# Tuning a minibinder against a polyketide cyclase family protein

The target, a polyketide cyclase/dehydrase/lipid transport protein: METVEKSCEVNVPVNTAYNQWTQFEDFPKFMEGVKEVRQLDDTHLHWHAEIAGKDKEWDAQITEQIPDKRIAWRSTSGAPNGGVVTFHRIDDNTTRIMLQMDYEPEGVVENVGNAMGVFTRRVEGDLERFKEFIESRGQETGAWRGQVNQPGSIQQPRT

The starting binder, 64 residues long: SKEAKKEFEEIIGEILEPYIMYGFQPFSKKELEELYKEYLKKVDEEDKEELKKIFDDLMKIVSQ

Computed backbone of the complex, before any changes:
Amino acid sequence: METVEKSCEVNVPVNTAYNQWTQFEDFPKFMEGVKEVRQLDDTHLHWHAEIAGKDKEWDAQITEQIPDKRIAWRSTSGAPNGGVVTFHRIDDNTTRIMLQMDYEPEGVVENVGNAMGVFTRRVEGDLERFKEFIESRGQETGAWRGQVNQPGSIQQPRT
Amino acid sequence: SKEAKKEFEEIIGEILEPYIMYGFQPFSKKELEELYKEYLKKVDEEDKEELKKIFDDLMKIVSQ
């Protein structure tokens, strides 16, 4: 099990940061390459993105969602891949957002450091654009405050 | 060229993002092999062994 972790601090209250993250249909406004996200139901999303010059579409499933705390997802293919975003109150006006993603290589990988650097810099850029987006507004575009606890989730927030 | 190796690594990073984040593999094994062969022709001779190692490691990650 290999793990990628990235974080940033945003200068908004934790409920604001969380609420904005629940607005998945706004993700094209800050996520690089993402052209559209459609909310199909409370736990299913349809994504359209340009990846390596090609238009690709896929569905994602939310496996855990706890207001002001975390949103987790996993692969719909049954692969062990999945991720979680967690929200941590620093003070009344500051939140730390932590993104954690897990994957399992078949054996030892030693030669993809530069490509992993590209991936991690893309994630960092997306987090920075999210920060700029919510900080410039000061208020979320909407909120979904429901809770999702799906049985059998194996991707837990990093502890 | 040195630029070709960097381009290959950029594309790999773009492929890794949806896979690691969502388990979505945007390209088939055949498509990845074709991409590798394309860049193998473009890189300097001295970089060909490294390009193969990068590709082999990509395939270990995406498992297809």
């Amino acid at each position: 099990m290999e793990t990628v972790e990235k974080s940033c601090e945003v200068n908004v209250p934790v409920n604001t940061a969380y609420n904005q993250w629940t607005q998945f249909e706004d993700f094209p406004k800050f996520m690089e390459g993402v052209k559209e996200v459609r909310q199909l139901d409370d736990t299913h999303l349809h994504w359209h993105a340009e990846i390596a010059g090609k238009d690709k579409e896929w569905d994602a499933q939310i496996t855990e969602q706890i207001p002001d705390k975390r949103i987790a997802w996993r692969s719909t293919s049954g692969a062990p891949n999945g991720g979680v975003v967690t929200f941590h109150r620093i003070d009344d006006n500051t939140t730390r957002i932590m993104l954690q993603m897990d994957y399992e290589p078949e054996g030892v990988v030693e030669n993809v450091g530069n490509a992993m650097g590209v991936f991690t810099r893309r994630v960092e850029g997306d987090l920075e654009r999210f920060k700029e987006f919510i900080e410039s507004r000061g208020q979320e575009t909407g909120a979904w405050r429901g809770q999702v606890n799906q049985p059998g989730s194996i991707q837990q927030p990093r502890t | 060229s040195k630029e070709a190796k960097k381009e290959f690594e950029e594309i790999i990073g773009e492929i890794l993002e949806p896979y690691i984040m969502y388990g979505f593999q945007p390209f088939s094994k055949k498509e990845l092999e074709e991409l590798y062969k394309e860049y193998l022709k473009k890189v300097d001779e001295e970089d060909k062994e490294e390009l193969k190692k990068i590709f082999d490691d990509l395939m270990k990650i995406v498992s297809q």

The target's site combined strands bearing Trp47, Ile51, Lys56, Trp58 and Trp73 with a helix bearing Asn114, Val118, Phe119 and Arg122. The binder met it with its first helix, the following loop and its third helix.

All structures and binding outcomes here were computed, not measured. Each design mutated the parent sequence, the best binder up to that point.

## The first helix and its loop

With glutamate 14 to leucine and phenylalanine 24 to tyrosine, predicted binding was stronger than in the starting binder. Leu14 traded a hydrogen bond to the backbone of target Ala52 for nonpolar contact there and stayed against Arg122. Tyr24 kept the old ring's target neighbors, Ile51, Lys56 and Trp58. Either mutation could have helped, and both entered the parent sequence.

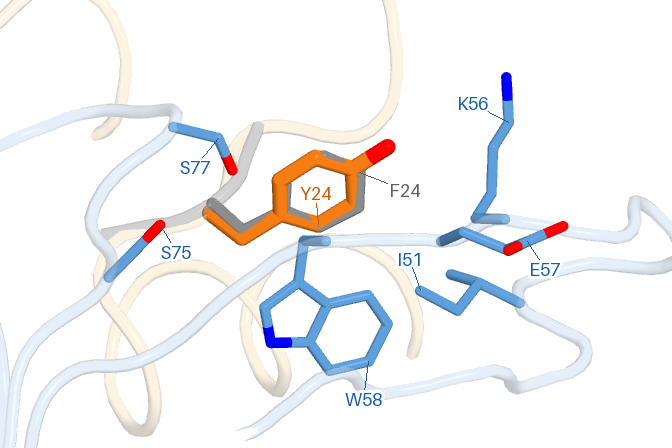
Phenylalanine 24 to tyrosine near target Ile51, Lys56 and Trp58, with the old side chain gray, the new one orange and target residues blue. Throughout, dashed lines are the polar contacts of just the one model drawn; only those that persist from model to model count as bonds in the text.

Changing tyrosine 22 to phenylalanine, tyrosine 24 to proline and phenylalanine 27 to isoleucine greatly reduced predicted binding. Phe22 stayed among the target's tryptophans, but Pro24 and Ile27 made no lasting contact. Stripping both rings from the loop probably cost its hold around target Lys56.

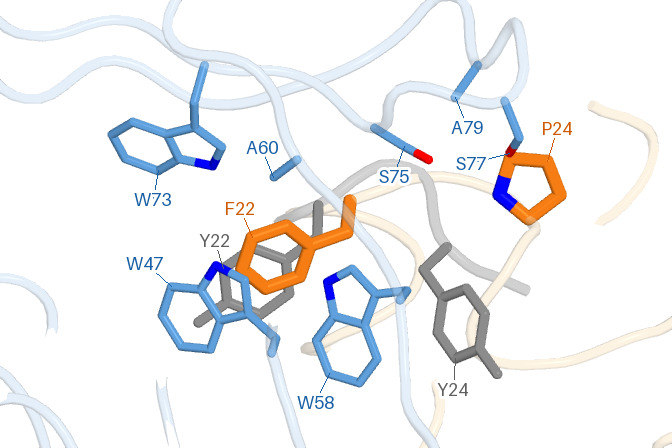
Tyrosine 22 to phenylalanine and tyrosine 24 to proline, with target Trp47, Trp58 and Trp73.

Put simply, methionine 21 to tyrosine with tyrosine 24 to phenylalanine made the modelled binder stick less tightly. Tyr21 reached further, to target Met31 and Val123, while Phe24 kept only Trp58. The loop's looser grip may have been responsible, although a polar hydroxyl among greasy residues at position 21 could also have hurt.

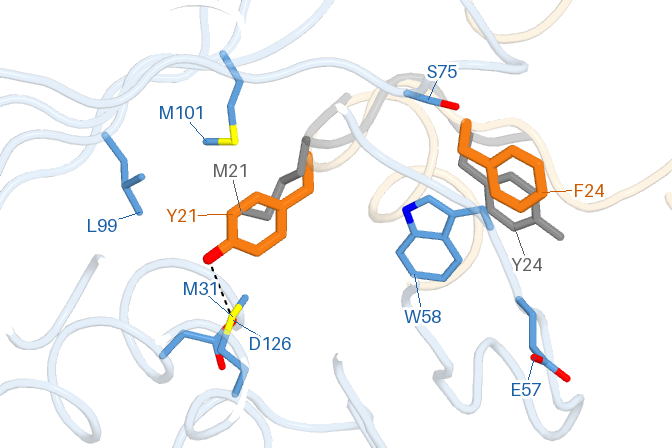
Methionine 21 to tyrosine and tyrosine 24 to phenylalanine, with target Met31, Trp58 and Met101.

Glutamate 10 to aspartate with tyrosine 22 to alanine seemed not to matter for predicted binding. Asp10 lost target Val118, and Ala22 only grazed the pocket the ring had filled. The binder shifted, however, bringing its Ile11 and Ile12 against target Ala52 and Val118, which may have compensated. The parent sequence was kept.

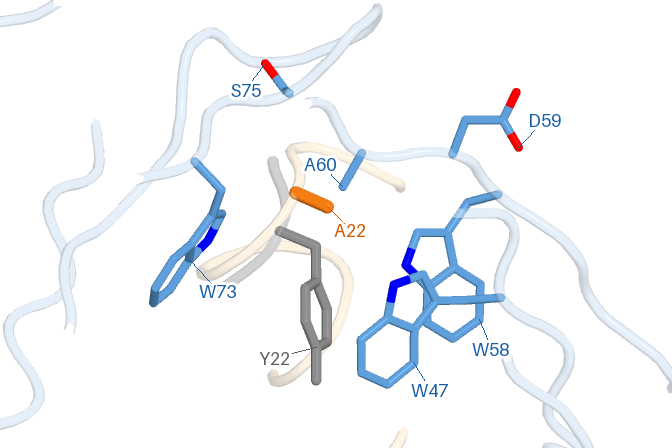
Tyrosine 22 to alanine, with target Trp47, Trp58 and Trp73.

## The third helix and the nonpolar center

In the design with aspartate 57 to tryptophan and isoleucine 61 to lysine, predicted binding was weaker than in the parent sequence. Trp57 gave up hydrogen bonds to target Glu110 and Asn111 for one to the Glu106 backbone. Lys61 formed a salt bridge with Glu106 but left target Tyr103, Pro105 and Val109. Exposed salt bridges often repay little, so this was plausibly a poor trade.

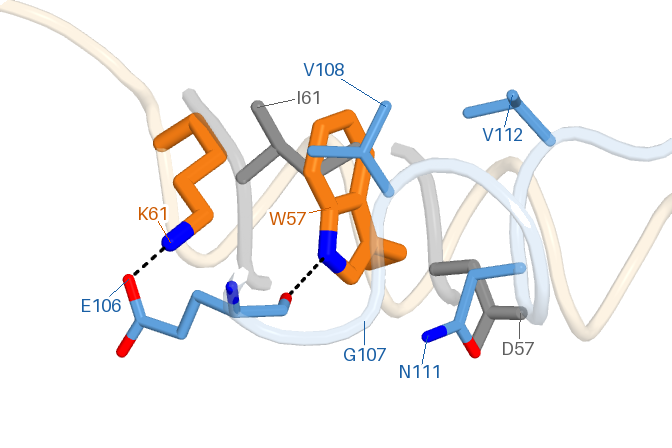
Aspartate 57 to tryptophan and isoleucine 61 to lysine near target Glu106 and Asn111, with the old binder laid onto the new pose.

Tyrosine 19 to glutamine, methionine 21 to tryptophan and lysine 53 to glutamine did essentially nothing to predicted binding. Gln19 let go of target Asn81, and Gln53 stayed beside Asn111. Trp21 spread onto target Met31, Leu99 and Val123, so there appeared to be room for a large ring, though the combination brought no net gain.

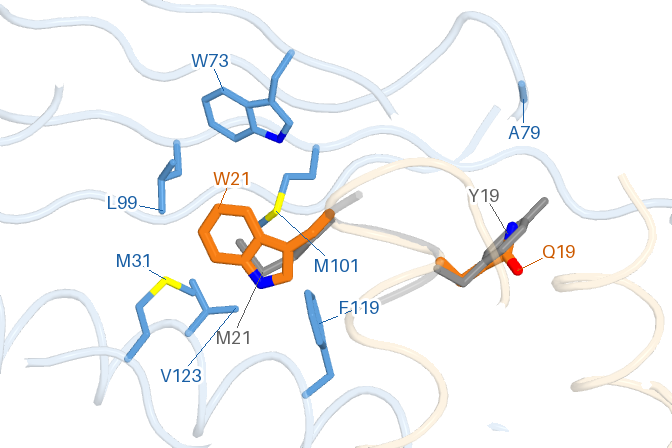
Methionine 21 to tryptophan and tyrosine 19 to glutamine, with target Met31, Ala79, Leu99 and Val123.

Glutamate 17 to aspartate with tyrosine 22 to lysine left the binder sticking far less tightly in the model. The shorter Asp17 lost the salt bridge to target Arg122 while remaining against Phe119. Lys22 lost target Trp73 and sat against Trp47 and Trp58. Both placed charge against aromatic surfaces, where shedding water was probably costly.

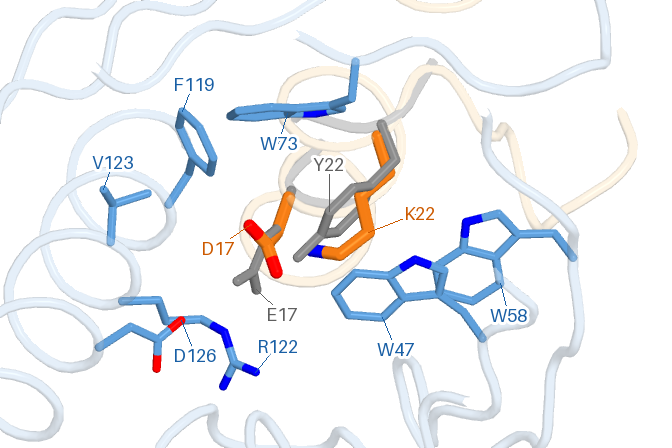
Tyrosine 22 to lysine and glutamate 17 to aspartate, with target Trp47, Trp58, Phe119 and Arg122.

Glutamate 17 to leucine with tyrosine 22 to phenylalanine appeared to help predicted binding. Leu17 also gave up the Arg122 salt bridge, but offered target Phe119 a nonpolar partner and removed a negative charge near Asp126. Phe22 kept all the target tryptophans that tyrosine had touched and added Ala60. The salt bridge was apparently dispensable, and both mutations were carried forward.

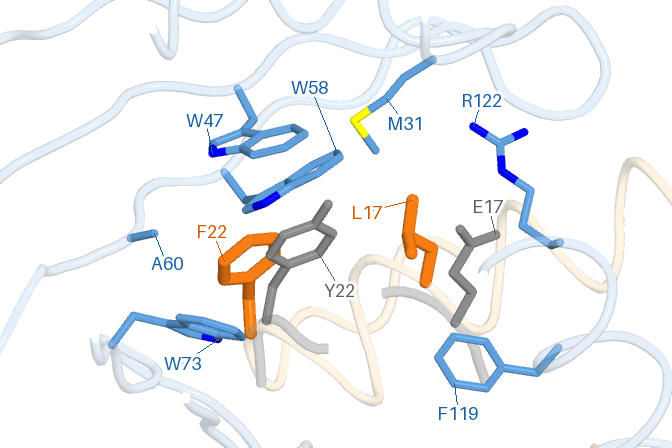
Tyrosine 22 to phenylalanine and glutamate 17 to leucine, with target Trp47, Ala60, Trp73 and Phe119.

## The Trp58 surface and the interface rim

With proline 18 to valine, leucine 58 to phenylalanine and serine 63 to asparagine, predicted binding was stronger than in the parent sequence. Val18 rested on target Trp58 as proline had, Phe58 still only skimmed Ala115, and Asn63 added a hydrogen bond to Glu106. The binder's Tyr24 also gained a hydrogen bond to the backbone of target Glu57. Replacing a proline may have relaxed the helix, but the contributions could not be separated. All three joined the parent sequence.

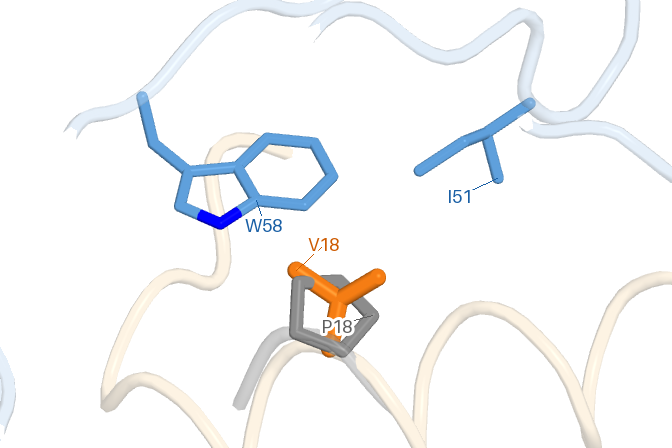
Proline 18 to valine, with target Ile51 and Trp58.

Tyrosine 24 to leucine with isoleucine 61 to arginine sharply reduced predicted binding. Leu24 lost target Lys56 and the Glu57 hydrogen bond, retaining only Trp58. Arg61 found new hydrogen bonds, including one to target Tyr103, but left Val112, and the binder's Asp57 lost its hold on target Asn114. The new polar contacts apparently could not replace the old ones.

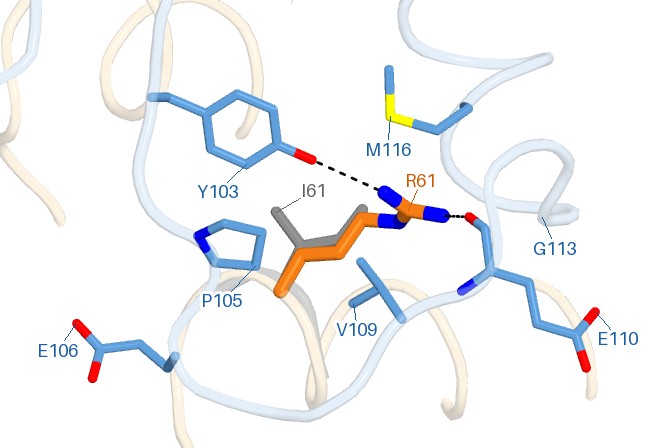
Isoleucine 61 to arginine, with target Tyr103, Glu106, Val109 and Met116.

After leucine 17 to threonine and aspartate 57 to glutamate, the binder was expected to stick much as before. Thr17 kept target Phe119 but lost Arg122. Glu57 still hydrogen-bonded to target Asn114 and also reached the backbone of Gly113 and Ala115. Either acid seemed suited to this stretch, where a helix begins and backbone amides tend to be free. Neither mutation was kept.

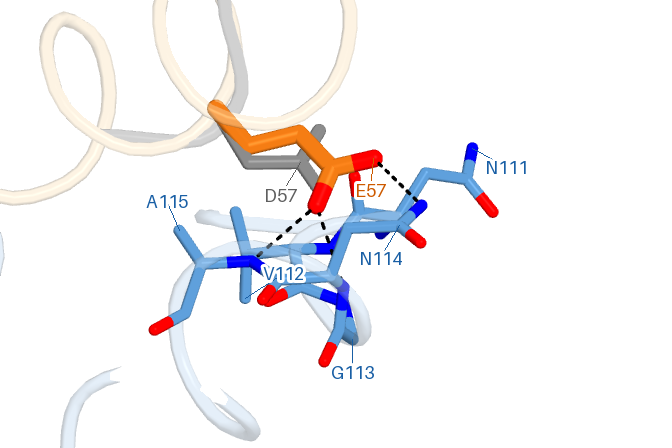
Aspartate 57 to glutamate, with target Gly113, Asn114 and Ala115.

Glutamate 9 to aspartate with lysine 53 to tyrosine made no apparent difference to predicted binding. Asp9 drew back from target Val118, and Tyr53 leaned on Asn114 as lysine had. These looked like forgiving rim positions, and the parent sequence stood.

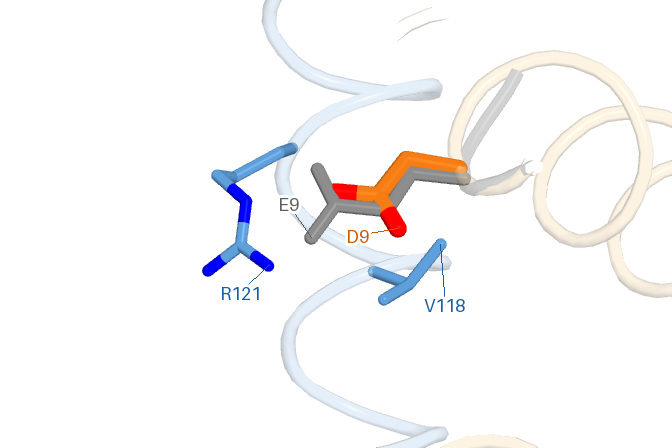
Glutamate 9 to aspartate, with target Val118 and Arg121.

With leucine 14 to methionine and phenylalanine 58 to leucine, predicted binding was about as strong as in the parent sequence, which was retained. Met14 lost target Gly33 but kept a nonpolar contact with Ile51. Leu58, like the ring it replaced, hardly reached target Ala115, suggesting that Phe58 had contributed little to the earlier gain.

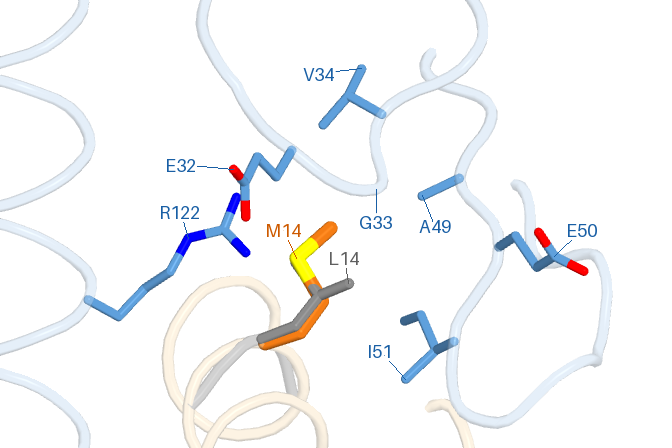
Leucine 14 to methionine, with target Gly33 and Ile51.

## The flanks of the first helix and the turn beyond it

Glycine 13 to arginine with leucine 14 to lysine greatly reduced predicted binding. Arg13 pressed against target Val118 and Arg122, bringing its positive charge close to Arg121. Lys14 hydrogen-bonded to the backbone of target Glu50 but put a charged side chain beside Ile51. Repulsion from this arginine-rich helix was a likely cause.

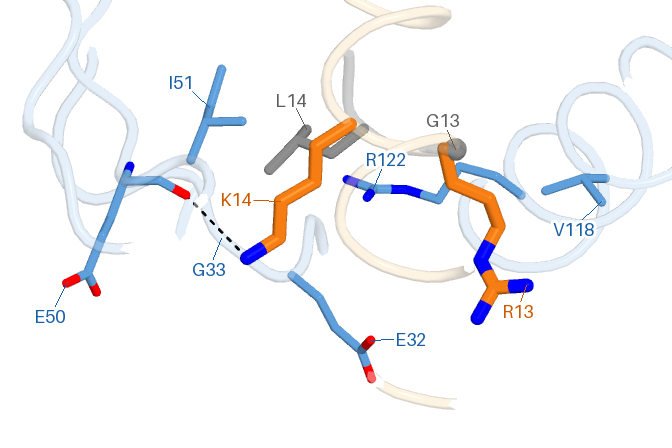
Leucine 14 to lysine and glycine 13 to arginine, with target Glu50, Ile51, Val118 and Arg122.

Leucine 16 to tyrosine with glycine 23 to glutamine made the modelled binder stick far less tightly. Tyr16 added target Met116, while the binder's Ile20 lost it. Gln23 hydrogen-bonded to target Asn81 and Glu104, but glycine's backbone hydrogen bond to Ala79 disappeared. Glycine can adopt turn shapes that strain other residues, which may have mattered here.

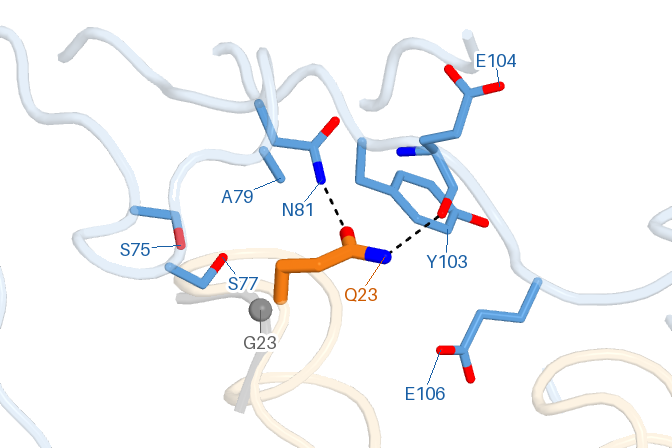
Glycine 23 to glutamine, with target Ala79, Asn81 and Glu104.

Leucine 16 to isoleucine with tyrosine 24 to proline seemed to hurt predicted binding. Ile16 kept target Ala115 and Phe119, whereas Pro24 touched only Trp58. Losing target Lys56 and the Glu57 hydrogen bond at this position was the more obvious explanation.

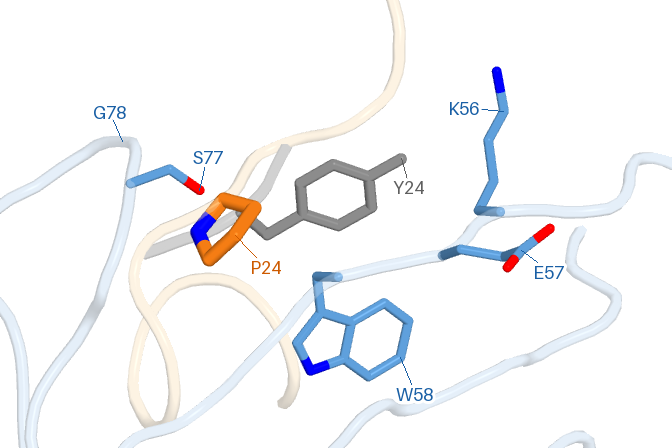
Tyrosine 24 to proline, with target Lys56, Glu57 and Trp58.

With tyrosine 24 to phenylalanine and aspartate 57 to tyrosine, predicted binding was weaker than in the parent sequence. Phe24 lost target Lys56 and no longer hydrogen-bonded to Glu57. Tyr57 lay against target Val109, Val112 and Ala115 without aspartate's hydrogen bonds to Asn114. Each mutation removed a polar anchor, and either could have been responsible.

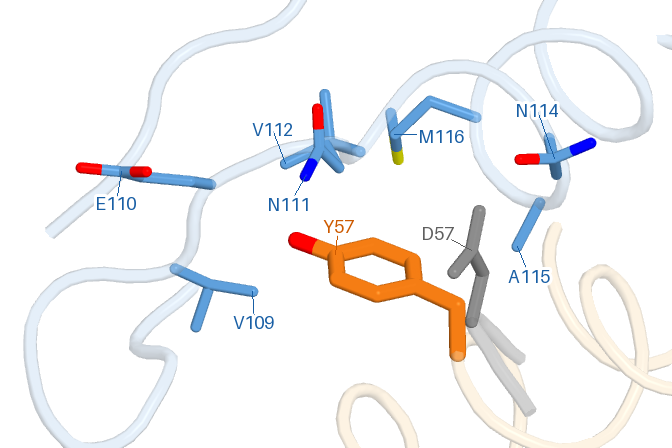
Aspartate 57 to tyrosine, with target Val109, Val112, Asn114 and Ala115.

Isoleucine 11 to leucine, glycine 13 to serine and phenylalanine 22 to alanine cut predicted binding severely. Leu11 kept target Ala52 and Ser13 settled against Val118 and Arg122, but Ala22 lost Trp47, Ala60 and Trp73. Alanine had been tolerated here earlier, when the binder shifted. This time the emptied pocket may have gone uncompensated, or Ser13 may have crowded the target's helix.

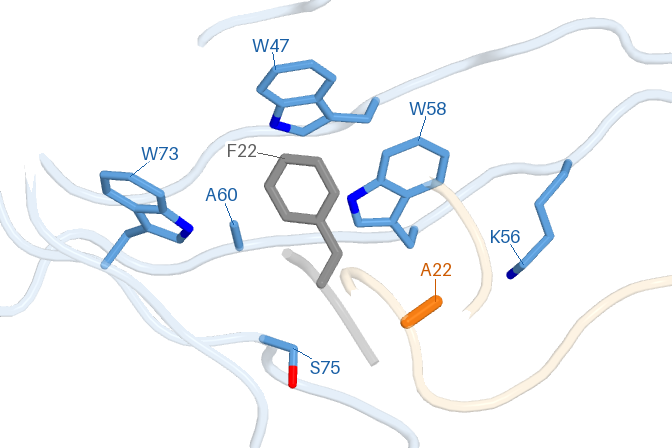
Phenylalanine 22 to alanine, with target Trp47, Trp58, Ala60 and Trp73.

Leucine 16 to isoleucine with glycine 23 to methionine was predicted to make the binder stick much less tightly. Ile16 again kept its target neighbors. Met23 touched target Ala79 and Asn81 but lost the backbone hydrogen bond, as glutamine had. That shared loss pointed toward glycine's importance, although position 16 had changed in both designs.

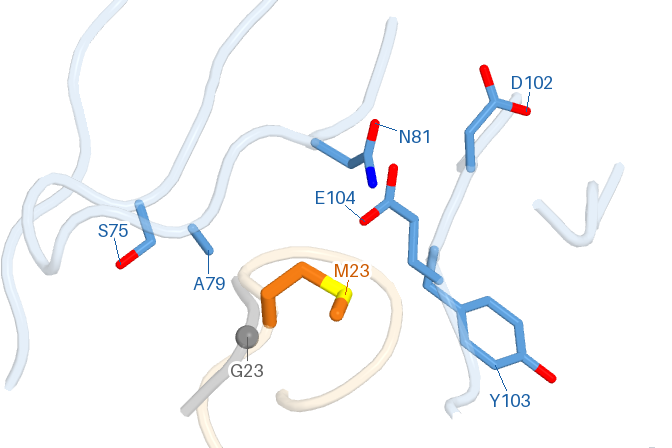
Glycine 23 to methionine, with target Ala79 and Asn81.

## What the target wants

The best design overall carried Leu14, Leu17, Val18, Phe22, Tyr24, Phe58 and Asn63. It was predicted to bind far better than the starting binder, and its interface was modelled with confidence.

Its sequence: SKEAKKEFEEIIGLILLVYIMFGYQPFSKKELEELYKEYLKKVDEEDKEELKKIFDDFMKIVNQ

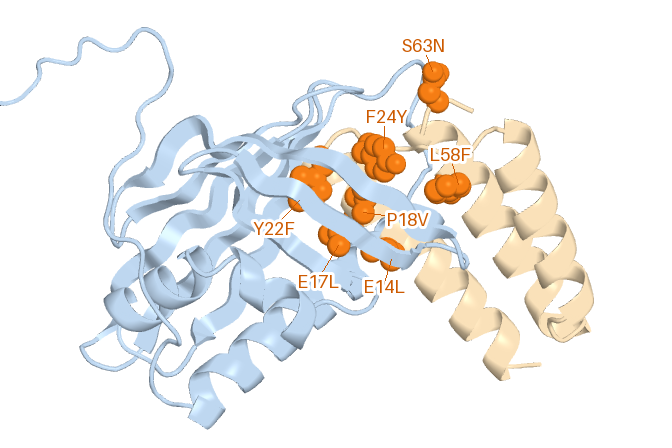
The final complex, with the target pale blue, the binder pale orange and side chains that differ from the start as orange spheres.

The predictions favored a largely nonpolar face on the binder's first helix. That meant leucine or methionine at 14 against target Ile51, an uncharged residue at 17 against Phe119, and Leu16, Ile20 and Met21 spanning target Ala115, Met116 and Met101. Phe22 suited the pocket of target Trp47, Trp58 and Trp73, with Val18 alongside.

In the binder's loop, they favored Gly23 for its backbone bond to target Ala79, Tyr24 for its ring and hydrogen bond along Lys56 to Trp58, and Phe27 beside Ile51. On the third helix, they favored an acid at 57 facing target Asn114 and nonpolar Ile61. Binder positions 9, 53 and 58 appeared tolerant.

Since mutations always came in groups, these preferences remained inferences. The predictions argued against positive charge at binder positions 13, 14, 22 and 61, aromatic rings at 57, and replacing Gly23 or Tyr24.